Our target was the regulatory protein ArsR from Cytophagales: MRLKNISLNYGMRVFKALSEEARVRILHLLMQNEELCISDLEHILEFTQTKTSRHVTYLKNAGLIGSRKKDQWTFYYVLDEAHEILNQILKFIKKDQNLLRDQEVYEILHSNRELAINKIENNPYRK

Our starting binder was an antibody Fv: VH: QVQLVQSGAEVKKPGASVKVSCKASGYTFTDHRINWMRQAPGQGLEWMGWIDPQIRTTKYADKFQGRVTFTLDTSISTAYMELSRLRSDDTAVYYCARALGRTRSGLDYWGQGTLVTVSS VL: DVVMTQSPLSLPVTLGQPASISCRSSQSLELLYDVDLLHWYLQKPGQSPQLLIYKASNRFSGVPDRFSGSGSGTDFTLKISRVEAEDVGVYYCMQNLYSPFTFGQGTKLEIK

Computed backbone of the complex, before any changes:
Amino acid sequence: MRLKNISLNYGMRVFKALSEEARVRILHLLMQNEELCISDLEHILEFTQTKTSRHVTYLKNAGLIGSRKKDQWTFYYVLDEAHEILNQILKFIKKDQNLLRDQEVYEILHSNRELAINKIENNPYRK
Amino acid sequence: QVQLVQSGAEVKKPGASVKVSCKASGYTFTDHRINWMRQAPGQGLEWMGWIDPQIRTTKYADKFQGRVTFTLDTSISTAYMELSRLRSDDTAVYYCARALGRTRSGLDYWGQGTLVTVSS
Amino acid sequence: DVVMTQSPLSLPVTLGQPASISCRSSQSLELLYDVDLLHWYLQKPGQSPQLLIYKASNRFSGVPDRFSGSGSGTDFTLKISRVEAEDVGVYYCMQNLYSPFTFGQGTKLEIK
């Protein structure tokens, strides 16, 4: 297995981001499910709006996630330069019961069409 | 009804540049990355990179770094690929393709291809 | 770079018979849970490639159900249950988990 070389500065930003459980849980969902809006992250993780916003802002400022608009929502996603290293790191903890529960909640909400991405897919005015 | 229509074939001399256009229709242009590939005659496919029309970021394969530039004109839903300092081994059919959503899924719709011939 | 190795490179088949194409990657293509970023394309003679299968096993819209994909990690298979004349062309696997995105060498399917 081979990873692309990254700078010490960038690597330290990754390590610091991963030192907080809330941010690991956010990144884990984004890595597996590609993008989520902030209200869905709040719902899945059972975070307050303030907690979710703080950690999403941290990750964005650290250069690990980006954002884009789609209809009325802002979606967050892992940036390409972070994707490979985060995928490798998070695989070591993928059997953690709390992380598995987070993904299970995502799957339930998605199958019930409750996520923002579901509402975009069902929007009759989406072009 | 999603469609990607590319500019016509080009013949170039070594050392020149080529700019291939890729006009998208049938979807919201800024929702999907555009990937660029090429295929030398009788050979397989080679990925050159992508451009994200919403955040205007690019990724270039290392092999093309410094020679390739991706640009956009979002007002006409068009992506461009410019390859400079052309060599005879750059002779290929060049393709644009749309990424299927943000899911890192496949490349769901492809342009028809643009033959670029580099000959002295 | 992730190397994608297809076999066979040439696949003559009799109409109506099954066909199977293997793709191996030099690194695992699995995300965290049961999602592999491995995709299959068909390039018919004189045409651009078209998506058949995405994420190892999901048929793209409009693709006949005689096409199926399977496998995970480093080993993937595309199967055609009953080959038809319109299936002639070159089949490519492709990964987009790691940059640069890479394709297999191609498998040319021909009717005998």

The site spanned several target helices, a strand surface bearing Arg68 and Tyr77, and an acidic loop with Glu34 and Glu35. I will label binder residues HC for heavy chain or LC for light chain, so unlabelled residues are the target's. Numbering is sequential along each chain and follows no antibody scheme. Every structure and binding effect here was computed, and none was measured.

The first mutant was LC Gln27Tyr in CDR-L1, where glutamine hydrogen-bonded to the backbone of Arg2. Against the target, it made for an essentially unchanged binder in the prediction, and the start remained the running best. Tyrosine rested against Met1 instead, apparently trading one modest contact for another.

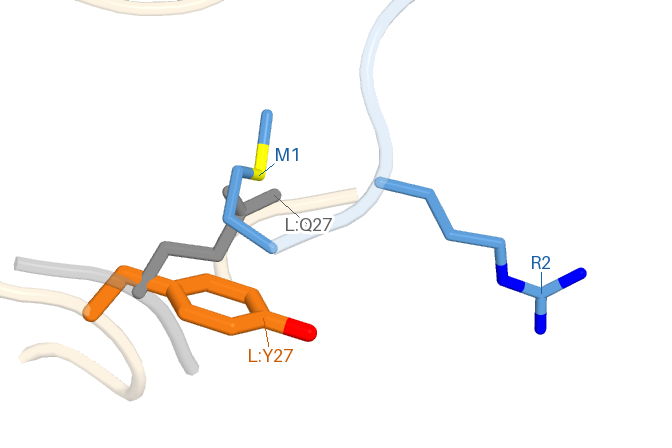
LC Gln27Tyr is shown beside Met1 and Arg2, with the old side chain gray, the new one orange and target residues blue. Here and below, any dashes link polar atoms that lie close in one sampled model; the discussion ignores those that don't recur across predictions.

Next came LC Tyr33Lys, also in CDR-L1. Tyrosine lay among His28, Gln32, Lys94, Leu100 and Gln103, hydrogen-bonding to His28 and the Lys94 backbone. Against the running best, lysine likely lost on predicted binding, and by a wide margin. The mutant could not be placed reliably on the target, but a flexible, charged chain presumably could not replace the ring and its hydroxyl.

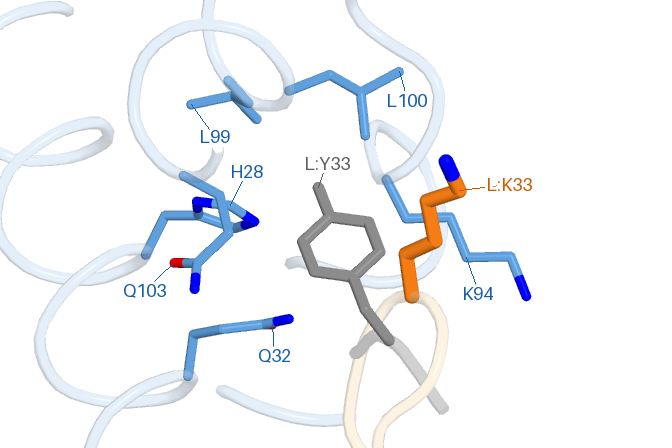
LC Tyr33Lys is shown among His28, Gln32, Lys94, Leu99, Leu100 and Gln103.

In CDR-H3, HC Arg102Asp reversed the charge of an arginine that leaned on Glu35, Tyr77 and the similarly charged Arg68. The change hurt modelled binding. Aspartate lost that packing and sat near Glu35, probably exchanging one repulsion for another.

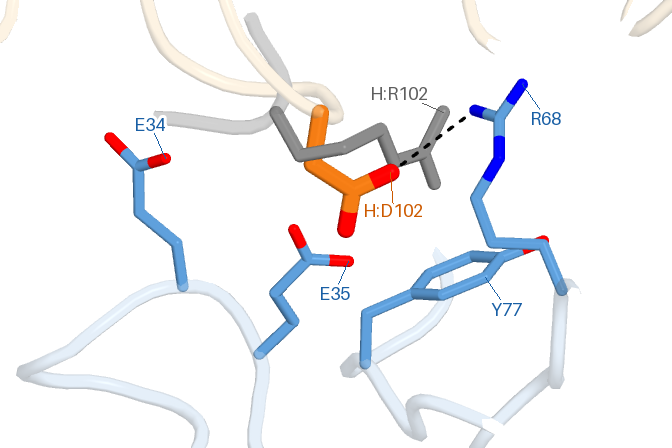
HC Arg102Asp is shown with Glu34, Glu35, Arg68 and Tyr77.

HC Arg102Val replaced the same arginine, between Glu35 and Arg68, with a small nonpolar residue. The computed binding call was a gain, and this became the running best. Valine packed against Glu35 and Arg68, while Arg68 switched its salt bridge from HC Asp31 to HC Asp52. That switch had also occurred with aspartate, so the likelier benefit was packing without a charge for either neighbour to repel.

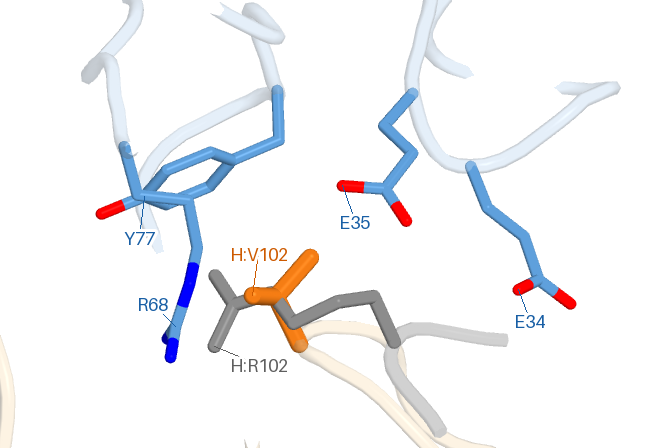
HC Arg102Val is shown with Glu34, Glu35, Arg68 and Tyr77.

HC Arg33Phe, in CDR-H1, removed an arginine that formed a salt bridge with Asp80 but now lay close to Arg68. Versus the running best, predicted binding was about equivalent, and the substitution was not kept. Phenylalanine packed against Arg68, and HC Lys59 took over the bridge to Asp80. Relief from repulsion may have been offset by lost contacts, including a hydrogen bond from HC Trp50 to Asp80.

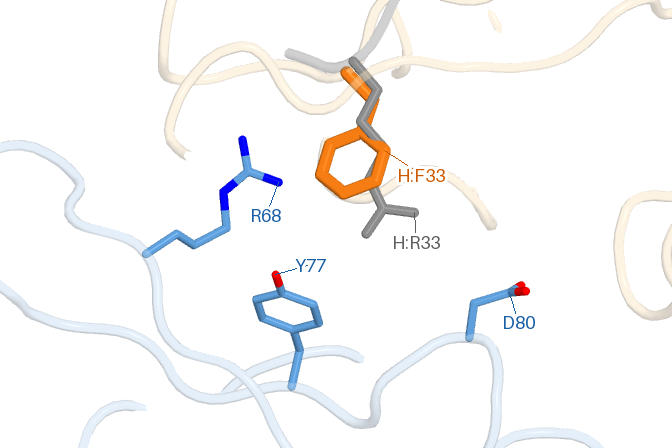
HC Arg33Phe is shown with Arg68, Tyr77 and Asp80.

The next mutant paired HC Ile55Asn in CDR-H2 with LC Asn96Ser in CDR-L3. The isoleucine only grazed Ser67 and Tyr77, and LC Asn96 had no lasting target contact. When both substitutions entered the running best, predicted binding improved, and both were carried forward. HC Asn55 merely brushed Tyr77, and LC Ser96 made no steady contact. Elsewhere, the backbones of HC Gly101 and HC Val102 gained hydrogen bonds to Arg68 and Glu34 respectively, and HC Lys59 replaced HC Arg33 as the partner of Asp80. The benefit may have been indirect, and neither substitution could be credited alone.

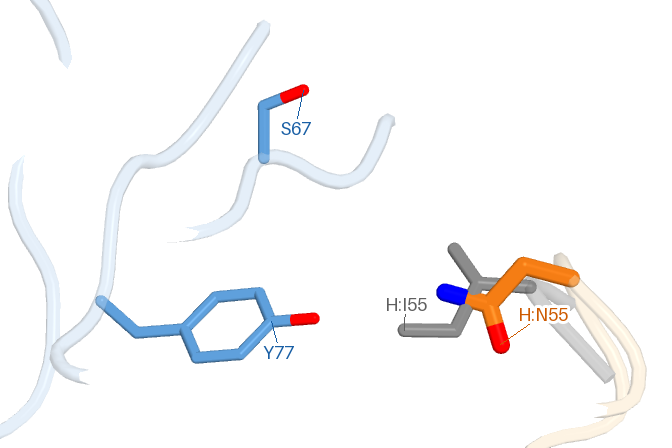
HC Ile55Asn is shown beside Ser67 and Tyr77.

LC Leu31Phe enlarged a CDR-L1 residue that lightly touched Met31, Gln32, His83, Asn87 and Lys91. Against the target, it made for a far worse predicted binder. The ring pressed against Met31, His83 and Asn87, but neighbouring LC Leu32 lost its packing with His28. The added bulk may have displaced a loop that already fitted well.

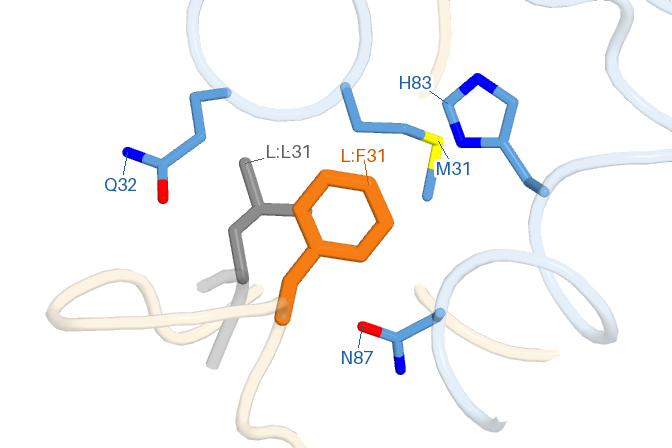
LC Leu31Phe is shown among Met31, Gln32, His83 and Asn87.

LC Leu31His changed that same lightly engaged leucine, together with HC Arg104Lys in CDR-H3, where arginine bridged to Asp80 and lay against His83. Against the running best, the pair likely lost heavily on modelled binding. Lysine kept the His83 contact but not the salt bridge, while histidine packed against Met31 and Asn87 and hydrogen-bonded to the Met31 backbone. The lost bridge, another ring at LC position 31, or both could have been responsible.

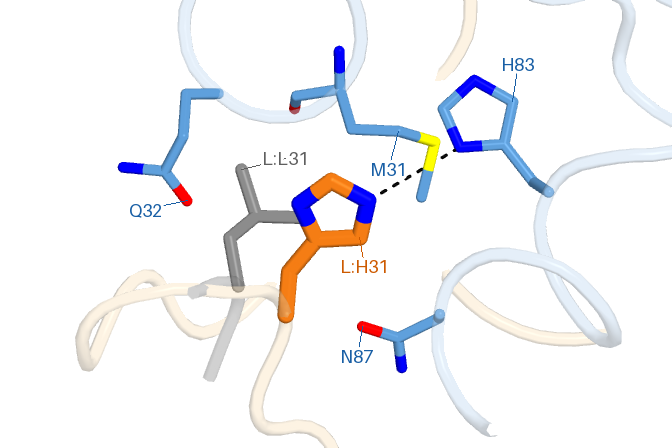
LC Leu31His is shown among Met31, Gln32, His83 and Asn87.

HC Leu100Lys and HC Gly101Asn came together in CDR-H3. Leucine skimmed Glu34 and Tyr125, and the glycine backbone hydrogen-bonded to Arg68. The double change hurt predicted binding. Lysine found no steady partner, and asparagine bonded to Glu34, but the glycine's bond and the one from the HC Val102 backbone to Glu34 disappeared. Glycine may have allowed a favourable loop shape, although the two substitutions were not tested separately.

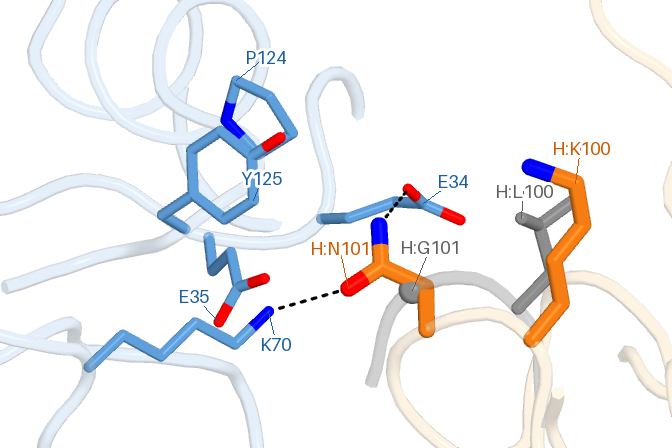
HC Leu100Lys and HC Gly101Asn are shown with Glu34, Glu35, Lys70, Pro124 and Tyr125.

HC Arg33Phe then returned, in a background where the arginine only grazed Tyr77. The computed binding call was a gain, giving a new running best. Phenylalanine lightly touched Arg68 and Tyr77, and HC Asn55 gained a hydrogen bond to the Ser67 backbone. Why did this differ from the earlier tie? The arginine had already ceded Asp80 to HC Lys59, so removing it probably cost less.

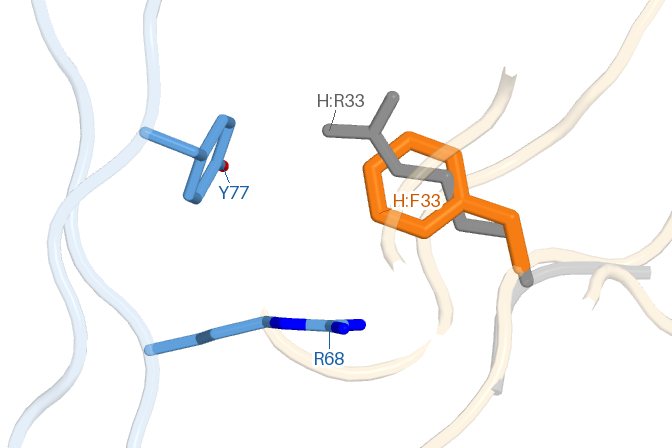
HC Arg33Phe is shown beside Arg68 and Tyr77.

LC Phe101Tyr added a hydroxyl to a CDR-L3 residue with no persistent target contact. Versus the running best, it was predicted to be roughly equivalent, and it was set aside. Tyrosine did not engage the target either, which probably explained the indifference.

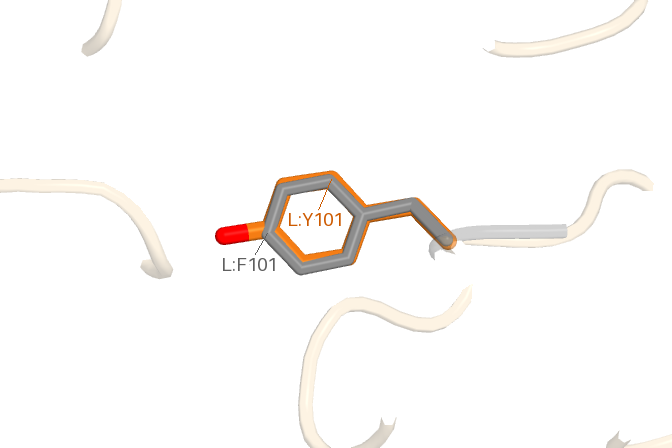
LC Phe101Tyr is shown with no target residue close enough to draw.

In the same loop, LC Leu97Thr replaced a leucine that brushed His83 and Asn87. When it was introduced, expected binding held about steady, and the running best stayed as it was. Threonine made only glancing contact with those residues and Glu84, suggesting a tolerant position. CDR-H3 lost some contacts with Glu34, at no evident cost.

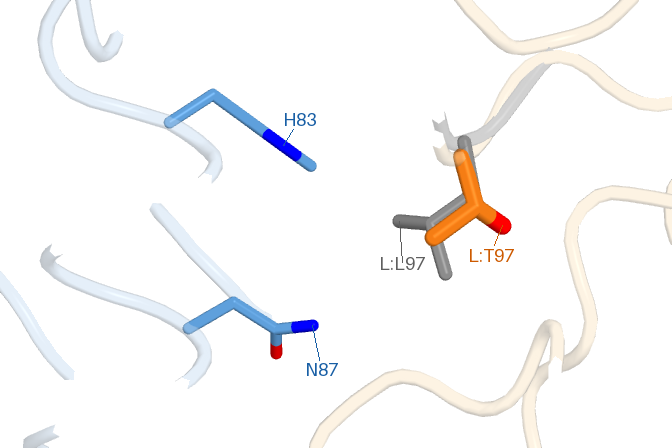
LC Leu97Thr is shown beside His83 and Asn87.

Another mutant combined HC Asp31Gly in CDR-H1 with LC Val35Arg in CDR-L1. Aspartate lay against Lys70, bridged to Arg126 and bonded through its backbone to Arg68, whereas valine scarcely reached Gln32. Against the target, the pair made for a worse binder in the model. Glycine kept only the backbone bond. Arginine gained hydrogen bonds to Asn33 and the Gln32 backbone, plus a salt bridge with Glu107. Those gains may not have repaid the loss of aspartate, though either substitution could have done the harm.

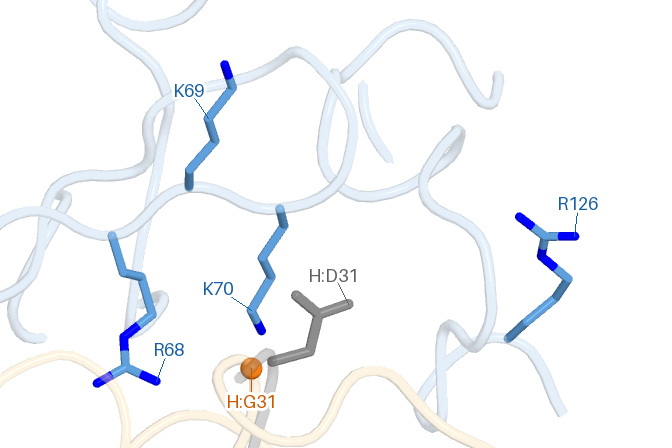
HC Asp31Gly is shown with Arg68, Lys69, Lys70 and Arg126.

HC Gln54Arg, in CDR-H2, replaced a glutamine that rested on Arg68 and hydrogen-bonded to the Lys69 backbone. Against the running best, it likely lost on computed binding, and the gap was large. Arginine kept both contacts, but HC Asp31 lost its packing with Lys70, and HC Asn55 and HC Thr103 lost hydrogen bonds. Extra positive charge beside Arg68, Lys69 and Lys70 was a plausible cause.

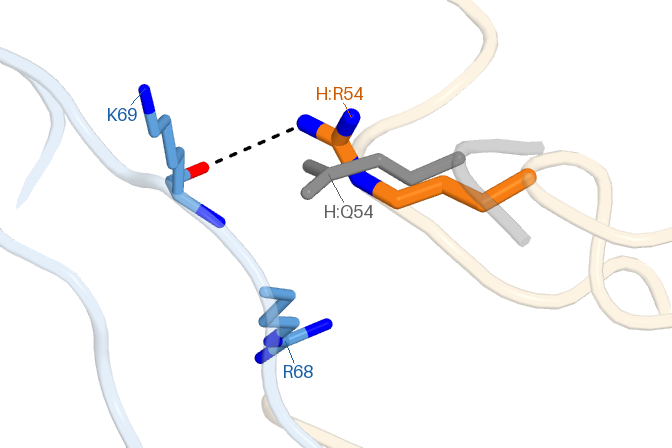
HC Gln54Arg is shown beside Arg68 and Lys69.

HC Val102Asn put a polar amide in CDR-H3, where valine nestled against Glu34, Glu35 and Tyr77 and bonded through its backbone to Glu34. The change hurt predicted binding. Asparagine retained only the packing with Glu34, and neighbouring backbone bonds to Glu34 and Arg68 vanished. Being uncharged was apparently not enough, and valine's branched, nonpolar shape may have helped seat the loop.

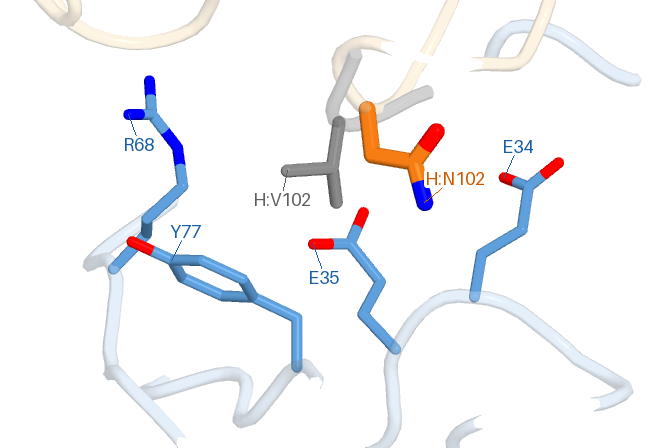
HC Val102Asn is shown with Glu34, Glu35, Arg68 and Tyr77.

The best design of the series therefore carried HC Arg33Phe, HC Ile55Asn, HC Arg102Val and LC Asn96Ser. It was predicted to bind far better than the start, with a confidently modelled interface.

Its sequence was: VH: QVQLVQSGAEVKKPGASVKVSCKASGYTFTDHFINWMRQAPGQGLEWMGWIDPQNRTTKYADKFQGRVTFTLDTSISTAYMELSRLRSDDTAVYYCARALGVTRSGLDYWGQGTLVTVSS VL: DVVMTQSPLSLPVTLGQPASISCRSSQSLELLYDVDLLHWYLQKPGQSPQLLIYKASNRFSGVPDRFSGSGSGTDFTLKISRVEAEDVGVYYCMQSLYSPFTFGQGTKLEIK

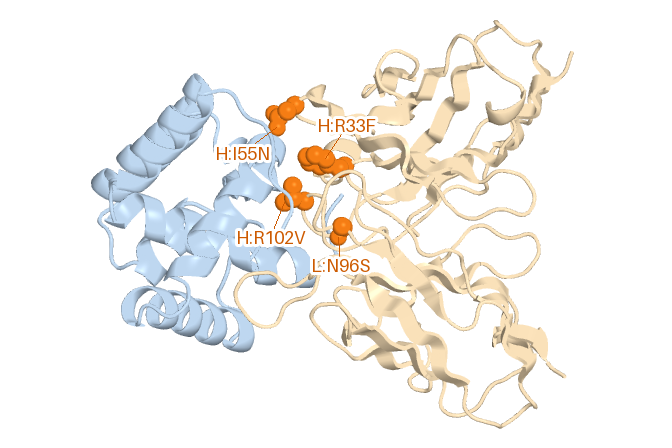
The whole final complex is shown with the target pale blue, the binder pale orange and side chains that differ from the start as orange spheres.

So what did this target want? On the light chain, the predictions favoured LC Leu32 and the aromatic LC Tyr33 seated around His28 and Gln32, with leucine preferred to a ring at LC position 31. In CDR-H3, they favoured a small nonpolar residue at HC position 102, amid backbone bonds to Glu34 and Arg68. HC Gly101, HC Arg104 and HC Asp31 looked worth keeping, although each was changed only as part of a pair.

Near Arg68, the predictions favoured neutral side chains: glutamine at HC position 54, and phenylalanine at HC position 33 once HC Lys59 had joined HC Arg104 in pairing with Asp80. They argued against lysine in place of LC Tyr33, added positive charge beside the basic strand, and charge of either sign between Glu35 and Arg68.